The target is FliW, a flagellar assembly factor from bacteria: MSMPKQSQQPATGSLEVAPGREPVEIVFPFGLVGCPEWRRFAFVAPDEAPGLAVLQSLDNEGVAFVLVEVEDLVPDFLATLSPEDLGLLQALGLGRDPSVRLYCTLSVHADDSVTANLLGPLVLDFGRGCGSQVVLSGSPWSTRHPVAPAGK
The binder is a nanobody, and this is the sequence it starts from: QVQLQESGGGLVQAGGSLRLSCAASGRTLNVWLIGWFRQAPGKEREFVAAVRWYGSKTYNADSVKGRFTISRDNAKNTVSLQMNSLKPEDTAVYYCAALALGRDYSGFYQYWGQGTQVTVSS

Computed backbone of the complex, before any changes:
């Protein structure tokens, strides 16, 4: 399954972020899939909501994402992956380097449902200050994994 | 549009226990976390504990780890804070709060209860 630019659904406008730890700059050398211009981000994780974070573009003020750590959403996520997909994540340090963490973006839809992009999660390397979006093509996950049901 | 109501506060001797409850009502479908905060006189409000609304993941502040347990009862739309081994330093007004995603999302808890007093005598 390919991951078109429209599957990158940033939050609209400026996000209001709770006070927390200092922002960390994370650079995506190749940007996000379909969005190569979205490269420099500030990562902000509120102390009061561990596992939840905001990734705010430093290149484009109108681009921000709400992130959740994948293991907080899908326990044992790595065990669900094909050997090839797991290898991609491990080559980036996931599971070997404790400063490397796996996040996914959340999207809020018009019917108030919330979904997570588990097809294209973000590998964030806090030790190096860099990130990569990895497309897990051999896994059963989608860009719209349900997190919260529709309000209607 | 989420409404929160705390209960269970009171006076207790050091070493004792209390159980706080937070009843959630209204539009809870997009709630991500329900948490407890506390504020002692002359101090800033501090995070105590939180639980995922749709799930079982919990988070505790270091100051209460091992003594306080947060839990959720899906059937009653309630979140509870079991407080054991209470100390005078735990004396505070305890607030229930909700962090919602969707069009209400932010890095802040948007919805707050009125607070319930917990007093721990030495």
């Amino acid at each position: 399954m390919s991951m078109p630019k429209q599957s990158q659904q940033p939050a609209t406008g400026s996000l209001e972020v709770a006070p927390g730890r200092e922002p960390v700059e994370i650079v995506f050398p190749f940007g996000l899939v379909g969005c190569p211009e979205w490269r420099r981000f500030a990562f902000v994780a509120p102390d009061e909501a561990p596992g939840l974070a905001v990734l705010q573009s430093l290149d484009n003020e109108g681009v921000a994402f709400v992130l959740v750590e994948v293991e907080d959403l899908v326990p044992d996520f790595l065990a669900t992956l094909s050997p090839e997909d797991l290898g991609l994540l491990q080559a980036l340090g996931l599971g070997r380097d404790p400063s490397v963490r796996l996040y996914c973006t959340l999207s809020v839809h018009a019917d108030d449902s919330v979904t997570a992009n588990l097809l294209g999660p973000l590998v964030l390397d806090f030790g190096r200050g860099c990130g990569s979006q990895v497309v897990l093509s051999g896994s059963p996950w989608s860009t719209r994994h349900p997190v919260a049901p529709a309000g209607k | 549009q989420v409404q929160l109501q705390e209960s269970g506060g009171g006076l207790v001797q050091a070493g004792g226990s209390l159980r706080l409850s937070c009843a959630a009502s209204g539009r809870t479908l997009n709630v991500w976390l329900i948490g407890w905060f506390r504020q002692a006189p002359g101090k800033e409000r501090e995070f105590v504990a939180a639980v995922r609304w749709y799930g079982s993941k919990t988070y505790n502040a270091d100051s209460v780890k091992g003594r306080f347990t947060i839990s959720r009862d899906n059937a009653k739309n309630t979140v509870s804070l079991q407080m054991n081994s209470l100390k005078p330093e735990d004396t505070a007004v305890y607030y229930c709060a909700a962090l919602a995603l969707g069009r209400d999302y932010s890095g802040f808890y948007q919805y707050w209860g009125q607070g319930t007093q917990v007093t721990v005598s030495s």

Residues are numbered sequentially along each chain as shown. Everything here, structures and outcomes alike, comes from computational prediction; no assay has tested any of it.

The modelled site on FliW has a nonpolar center, built from strand residues such as Val54, Val66, Leu106, Val108, Val114 and Val147, with Leu52 in a loop alongside. Acidic residues sit around it: Glu48, Asp72 and Asp112. Loops add Val17, Ala18, Ala49, Pro50 and Pro149.

The starting nanobody meets this surface with all three of its binding loops. In CDR1, Trp32 packs on Leu52, Val68 and Val147, while Arg27 forms a salt bridge with Asp112. In CDR2, Lys57 pairs with Asp72, and Tyr54 and Tyr59 pack on Pro149 and Pro50. CDR3 brings Leu99, Leu101, Arg103, Tyr105, Phe108 and Tyr109. Each candidate below edits the best sequence so far, called the parent sequence.

### Trp32 and Tyr109

What happens when two aromatic side chains shrink, with tryptophan 32 to glycine in CDR1 and tyrosine 109 to asparagine in CDR3? The candidate ranks far lower, and the parent sequence stays. In the parent, Trp32 covers Leu52, Val68 and Val147, while Tyr109 packs on Glu48 and its side chain hydrogen-bonds to that residue's backbone. The model finds no placement it trusts for the candidate, so new contacts can't be read. Glycine has no side chain to cover the nonpolar patch, which probably contributes.

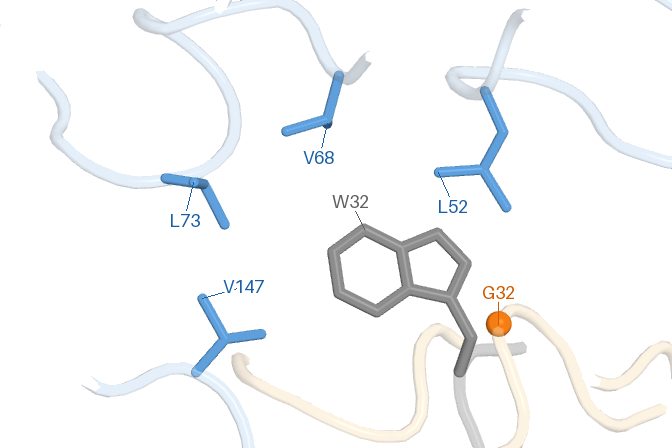
Close-up of tryptophan 32 to glycine, with the old side chain in gray, the new one in orange and target residues Leu52, Val68, Leu73 and Val147 in blue. Throughout, dashed lines are the polar contacts of just the one model drawn; the text goes by what most predictions agree on, which may be fewer bonds.

### Leu101 and Phe108

Can CDR3 take more polarity, through leucine 101 to glutamine and phenylalanine 108 to tyrosine? This candidate is expected to be a much weaker binder, so the parent sequence is kept. Leu101 packs on Val114 and Phe108 on Val17 and Ala18, all nonpolar. With the edits, the predicted complex is too uncertain to interpret. Glutamine's polar end is likely a poor match for Val114, but the two edits can't be separated.

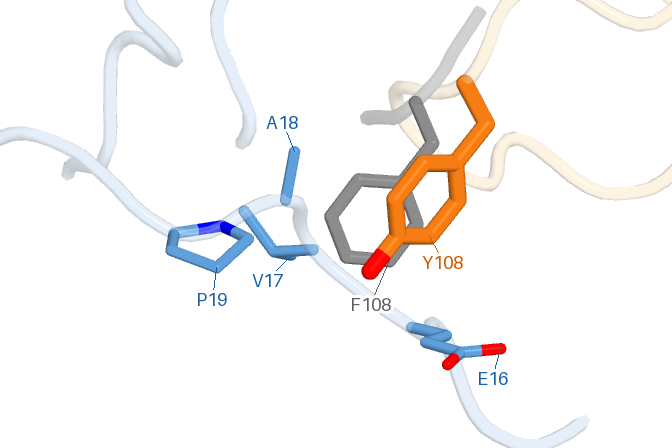
Close-up of phenylalanine 108 to tyrosine, with target residues Glu16, Val17, Ala18 and Pro19.

### Phe108 and Tyr109

What if the same stretch of CDR3 becomes strongly basic, with phenylalanine 108 to arginine and tyrosine 109 to arginine? The candidate ranks higher and becomes the new parent sequence. Yet both positions lose their listed contacts: Phe108 leaves Val17 and Ala18, Tyr109 leaves Glu48, and neither arginine holds a steady contact in return. Elsewhere, Leu33 gains Pro50, Tyr54 gains Ala148 and Lys57 packs on Asp72, while Trp32 loses Val68, Phe47 loses Glu48 and Arg52 loses its hydrogen bond to the backbone of Asp72. This mixed exchange doesn't clearly explain the gain.

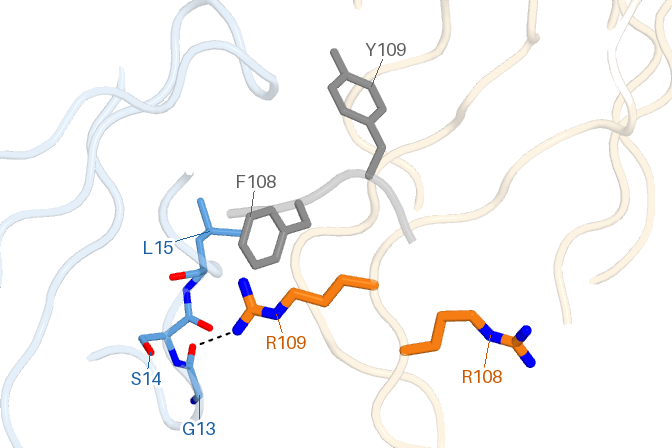
Close-up of phenylalanine 108 to arginine and tyrosine 109 to arginine, the old binder laid onto the new pose, with target residues Gly13, Ser14 and Leu15.

### Tyr105 and Arg109

Does CDR3 do better with a larger aromatic, tyrosine 105 to tryptophan, if arginine 109 to tyrosine restores the starting residue there? The candidate ranks about level with its parent, which is retained. Tyr105 has no steady contact in the parent; Trp105 packs on Leu52, Val54 and Val66. Tyr109 recovers its packing on Glu48 and its side-chain hydrogen bond to that residue's backbone. Against this, Leu29 loses Gly151 and Leu33 loses Pro50. The added contacts bring no predicted net benefit.

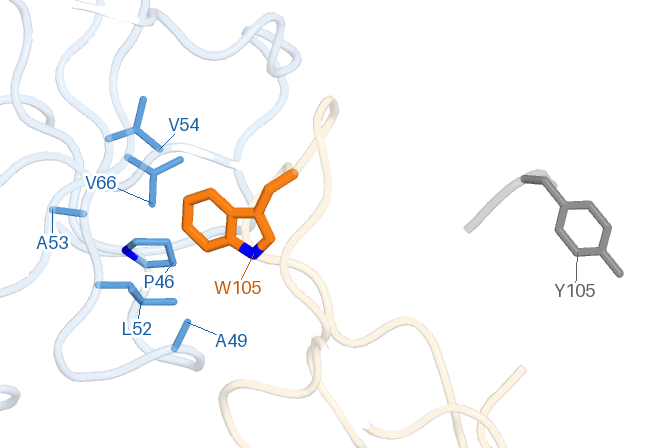
Close-up of tyrosine 105 to tryptophan, the old binder laid onto the new pose, with target residues Pro46, Ala49, Leu52, Ala53, Val54 and Val66.

### Leu29 and Leu99

How does the interface respond to leucine 29 to phenylalanine in CDR1 and leucine 99 to asparagine in CDR3? The pair is predicted to diminish binding severely, and the parent sequence carries on. Leu29 packs on Gly151 and Leu99 on Ala49. The candidate's own pose is unreliable, so neither replacement can be assigned contacts. A polar asparagine is probably ill suited to the place beside Ala49, though the bulkier Phe29 may also be at fault.

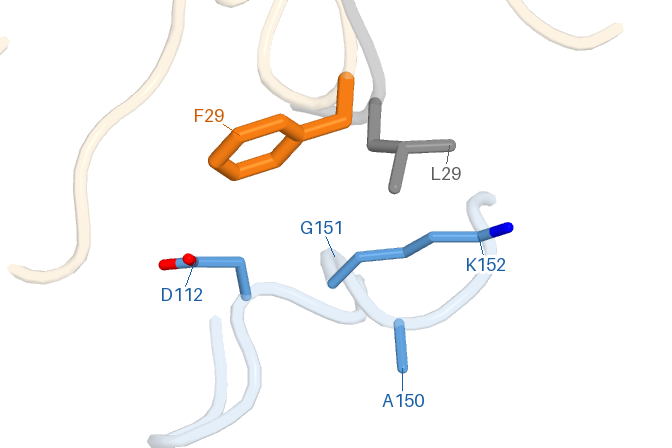
Close-up of leucine 29 to phenylalanine, with target residues Asp112, Ala150, Gly151 and Lys152.

### Arg52 and Leu99

Is positive charge alone enough in CDR2, with arginine 52 to lysine, while leucine 99 to glutamate puts an acid in CDR3? The candidate ranks far lower and is set aside. Arg52 makes only light contact with Asp72, Leu73 and Val147, and Leu99 packs on Ala49. No dependable arrangement emerges after the edits. Glutamate's charge likely fits poorly against nonpolar Ala49, but lysine's share of the loss is unknown.

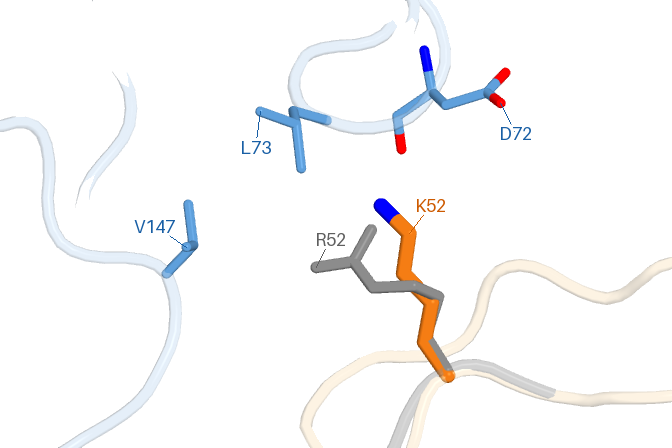
Close-up of arginine 52 to lysine, laid onto the earlier design's pose, with target residues Asp72, Leu73 and Val147.

### Trp32 and Arg109

Can a smaller aromatic fill CDR1's central position, with tryptophan 32 to tyrosine, alongside arginine 109 to leucine in CDR3? The modelled interface deteriorates, and the parent sequence stays in place. Trp32 packs on Leu52, Leu73, Leu106, Val114 and Val147; Tyr32 keeps only Leu52, Leu106 and Val147. Position 109 has no steady target contact before or after. Tyrosine's smaller ring probably covers less of the nonpolar patch.

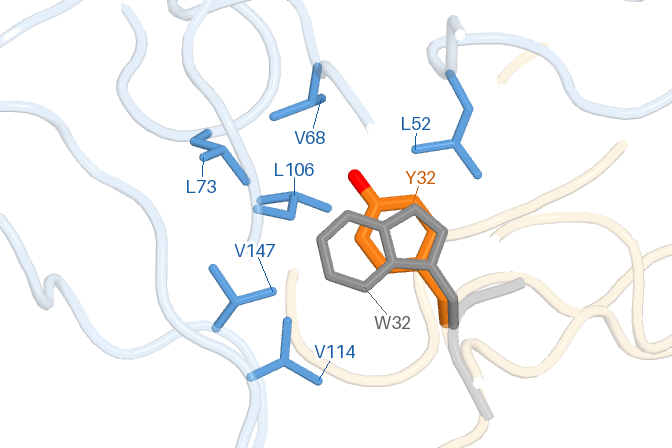
Close-up of tryptophan 32 to tyrosine, with target residues Leu52, Val68, Leu73, Leu106, Val114 and Val147.

### Arg27 and Arg52

What do two basic positions tolerate, with arginine 27 to histidine in CDR1 and arginine 52 to lysine in CDR2? The candidate is expected to reduce affinity greatly, so the parent sequence remains. Arg27 has no steady contact in this parent, and Arg52 touches Asp72, Leu73 and Val147 lightly. The model can't place the edited binder with confidence. These contacts are too slight to explain so large a fall.

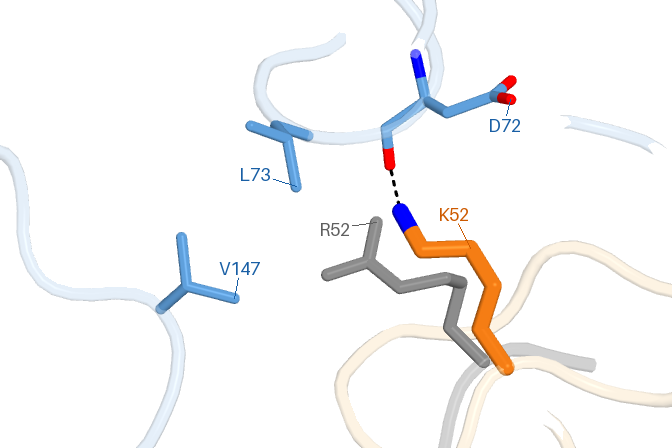
Close-up of arginine 52 to lysine, with target residues Asp72, Leu73 and Val147.

### Arg52 and Tyr54

What if arginine 52 to lysine comes with a neighboring CDR2 edit, tyrosine 54 to asparagine? Predicted binding drops sharply, and the edits go no further. Tyr54 packs on Ala148 and Pro149, next to the light contacts of Arg52. The edited complex has no trustworthy pose. Losing tyrosine's aromatic ring may remove useful packing, but the result belongs to the pair.

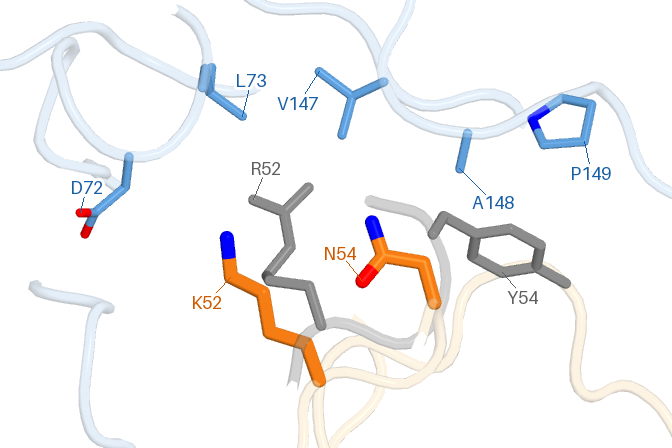
Close-up of arginine 52 to lysine and tyrosine 54 to asparagine, with target residues Asp72, Leu73, Val147, Ala148 and Pro149.

### Leu99 and Leu101

Does the branching of a nonpolar side chain matter in CDR3, with leucine 99 to isoleucine and leucine 101 to isoleucine? The candidate ranks lower, leaving the parent sequence unchanged. Ile99 reduces Leu99's packing on Ala49 to a light touch on Glu48 and Ala49. Ile101, by contrast, packs on Leu106, Val108 and Val114, where Leu101 made only faint contact. Trp32 gains Val68, but Tyr59 loses its hydrogen bond to Asp72. The losses at 99 and 59 may outweigh the gains.

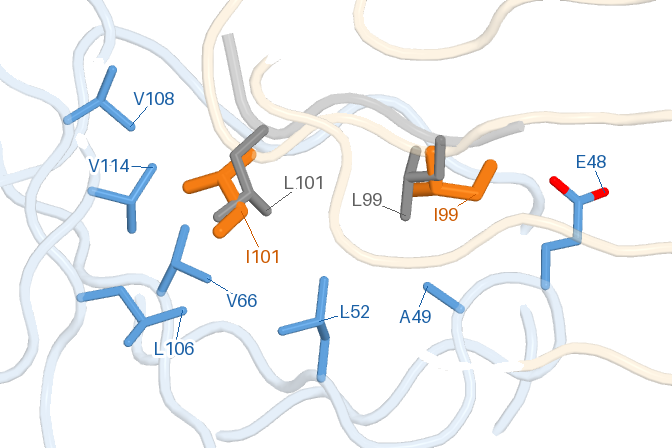
Close-up of leucine 101 to isoleucine and leucine 99 to isoleucine, with target residues Glu48, Ala49, Leu52, Val66, Leu106, Val108 and Val114.

### Arg27 and Arg103

Are two arginines without steady contacts expendable, with arginine 27 to glutamine and arginine 103 to isoleucine? This is expected to be a far weaker binder, and the parent sequence is kept. Gln27 still makes no steady contact, while Ile103 gains packing on Val108 and Ala110. The contacts would suggest a gain, so they don't explain the drop. Both edits remove positive charge, which may matter on a surface with acidic residues.

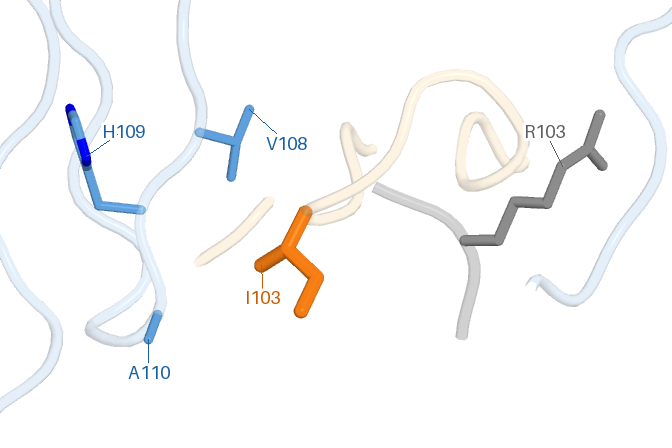
Close-up of arginine 103 to isoleucine, the old binder laid onto the new pose, with target residues Val108, His109 and Ala110.

### Trp32 and Tyr59

Could smaller or more polar groups serve in place of two aromatics, with tryptophan 32 to serine and tyrosine 59 to histidine? The candidate ranks far lower, and neither edit is adopted. Trp32 packs on Leu52, Leu73, Leu106, Val114 and Val147; Tyr59 packs on Pro50 and Gly51 and hydrogen-bonds to Asp72. After the edits, the binder's position is unresolved. Serine is probably too small and polar to replace tryptophan here.

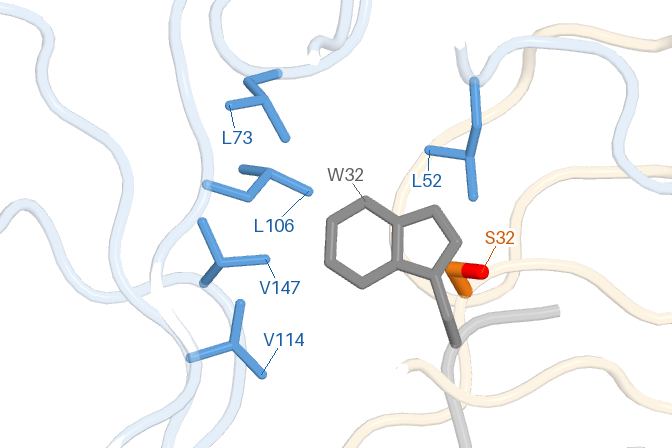
Close-up of tryptophan 32 to serine, with target residues Leu52, Leu73, Leu106, Val114 and Val147.

### Leu99 and Arg109

How do two other nonpolar side chains fare in CDR3, with leucine 99 to methionine and arginine 109 to isoleucine? The modelled interface improves, and both edits enter the parent sequence. Met99 keeps Ala49 and adds Leu52. Arg109 had no steady contact, whereas Ile109 packs on Glu48 and hydrogen-bonds to it through its own backbone. Methionine's nonpolar side chain plausibly suits Ala49 and Leu52, though the gain is shared.

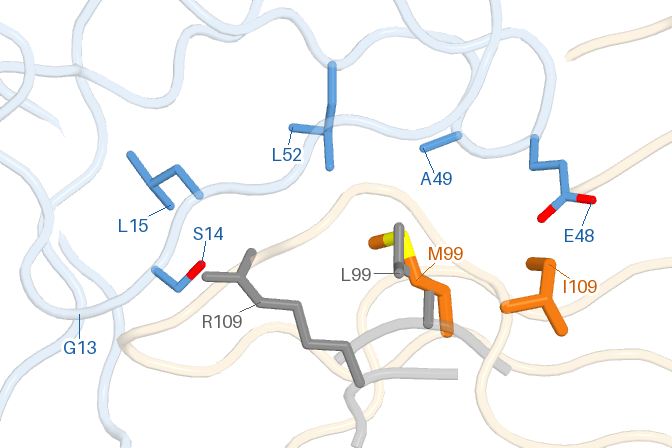
Close-up of leucine 99 to methionine and arginine 109 to isoleucine, with target residues Gly13, Ser14, Leu15, Glu48, Ala49 and Leu52.

### Lys57 and Gly102

Can a small polar residue stand in for CDR2's lysine, with lysine 57 to serine, while glycine 102 to serine alters CDR3? The pair is predicted to diminish binding, so the parent sequence holds. Lys57 packs on Asp72 and forms a salt bridge with it; Ser57 makes a side-chain hydrogen bond to the backbone of Asp72 instead. Position 102 only grazes Val108 either way. Losing the pairing of opposite charges is a likely reason.

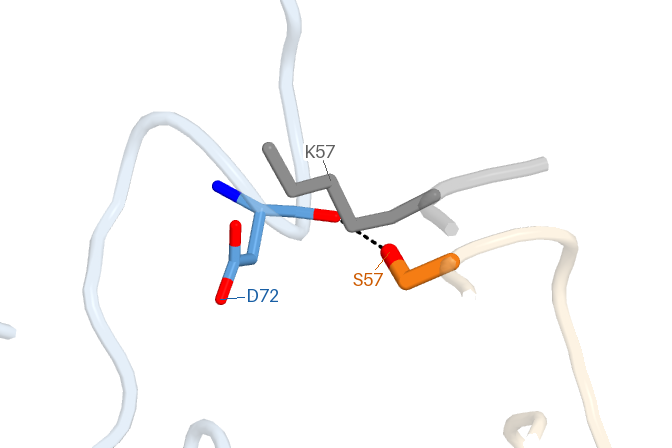
Close-up of lysine 57 to serine, with target residue Asp72.

### Leu29 and Leu101

What follows from an aromatic in CDR1, leucine 29 to tyrosine, and a rigid residue in CDR3, leucine 101 to proline? The candidate ranks far lower and is dropped. Leu29 packs on Gly151, and Leu101 on Val108 and Val114. The prediction offers no credible pose with the edits. Proline restricts the backbone, which may disturb CDR3, but Tyr29 could also contribute.

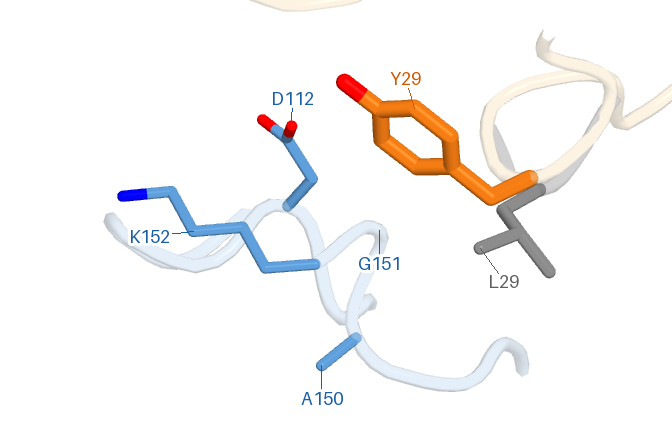
Close-up of leucine 29 to tyrosine, laid onto the earlier design's pose, with target residues Asp112, Ala150, Gly151 and Lys152.

### Leu29 and Tyr105

What if position 29 becomes small, with leucine 29 to serine, and tyrosine 105 to tryptophan enlarges CDR3's aromatic? The candidate is expected to enhance affinity, and its two edits join the parent sequence. Ser29 trades packing on Gly151 for light contact with Asp112, Pro149 and Gly151. Trp105 keeps Leu52, Val54 and Val66 and adds Ala49. The larger aromatic probably helps cover this nonpolar patch, but how much each edit contributes is unresolved.

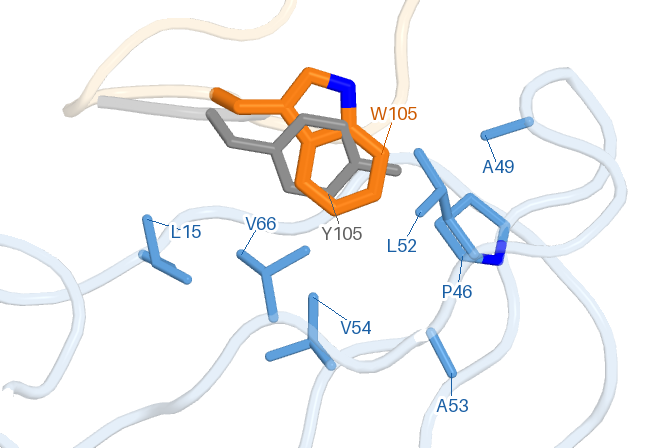
Close-up of tyrosine 105 to tryptophan, with target residues Leu15, Pro46, Ala49, Leu52, Ala53, Val54 and Val66.

### Tyr54 and Arg103

Does the interface hold with tyrosine 54 to asparagine in CDR2 and arginine 103 to lysine in CDR3? The candidate ranks lower, and the parent sequence stands. Asn54 loses Tyr54's packing on Ala148 and Pro149. Lys103 replaces packing on Val108 with light touches on Ala11, Thr12 and Val108. Tyr59 also loses its packing and hydrogen bond to Asp72. Asparagine lacks the aromatic ring that packed here, a probable part of the loss.

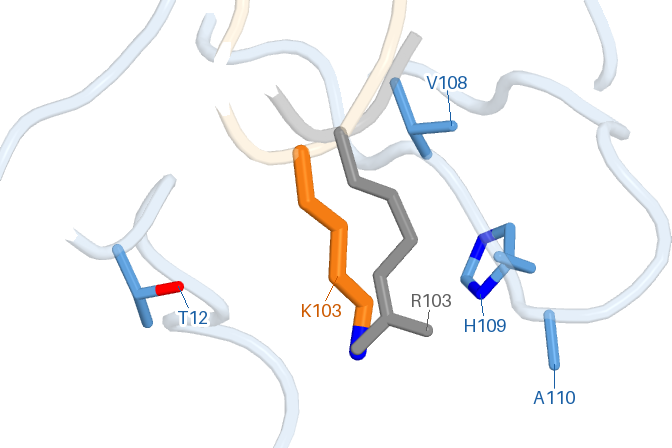
Close-up of arginine 103 to lysine, with target residues Thr12, Val108, His109 and Ala110.

### The best design and what this target wants

The best design carries serine 29, methionine 99, tryptophan 105, arginine 108 and isoleucine 109, and it ranks far higher than the starting nanobody: QVQLQESGGGLVQAGGSLRLSCAASGRTSNVWLIGWFRQAPGKEREFVAAVRWYGSKTYNADSVKGRFTISRDNAKNTVSLQMNSLKPEDTAVYYCAAMALGRDWSGRIQYWGQGTQVTVSS

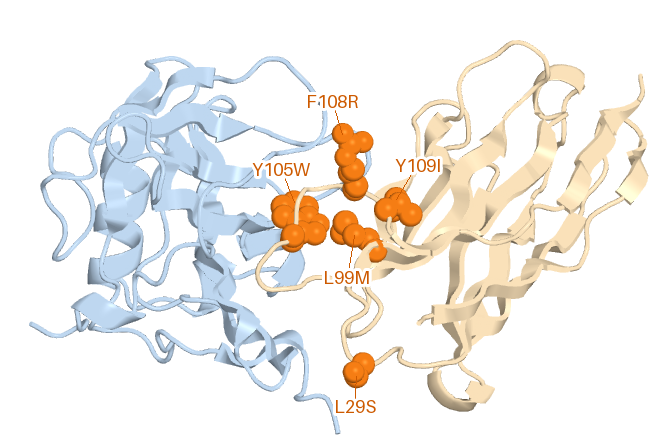
The whole final complex, with the target in pale blue, the binder in pale orange and the side chains that differ from the start as orange spheres.

The predictions favor large aromatics over FliW's nonpolar center. Trp32 is the clearest case: glycine, tyrosine and serine all rank lower there, though always with a second edit. Trp105 covers Ala49, Leu52, Val54 and Val66; it ranks level in one pairing and higher in another.

Position 99 favors a flexible nonpolar side chain, with methionine in the best design and asparagine, glutamate and isoleucine all in lower-ranked pairs. Leucine remains the safest choice at 101, where glutamine, isoleucine and proline each appear in a losing pair.

On the CDR2 side, the predictions favor keeping Lys57 opposite Asp72, Tyr54 against Ala148 and Pro149, and Tyr59 near Pro50 and Asp72. Arg52 also looks worth keeping: all three pairs containing lysine there rank far lower, though none tests it alone. Caution extends to Arg27 and Arg103, whose replacements also fare badly in pairs, for reasons the contacts leave unclear.

At 29, small serine appears in a winning pair, while phenylalanine and tyrosine appear in losing ones. Positions 108 and 109 are more open to change: Arg108 and Ile109 sit in the best design, but neither has been isolated. Overall, the predictions advise against shrinking the central aromatics, placing polar or acidic groups at 99, or giving up the basic partner of Asp72.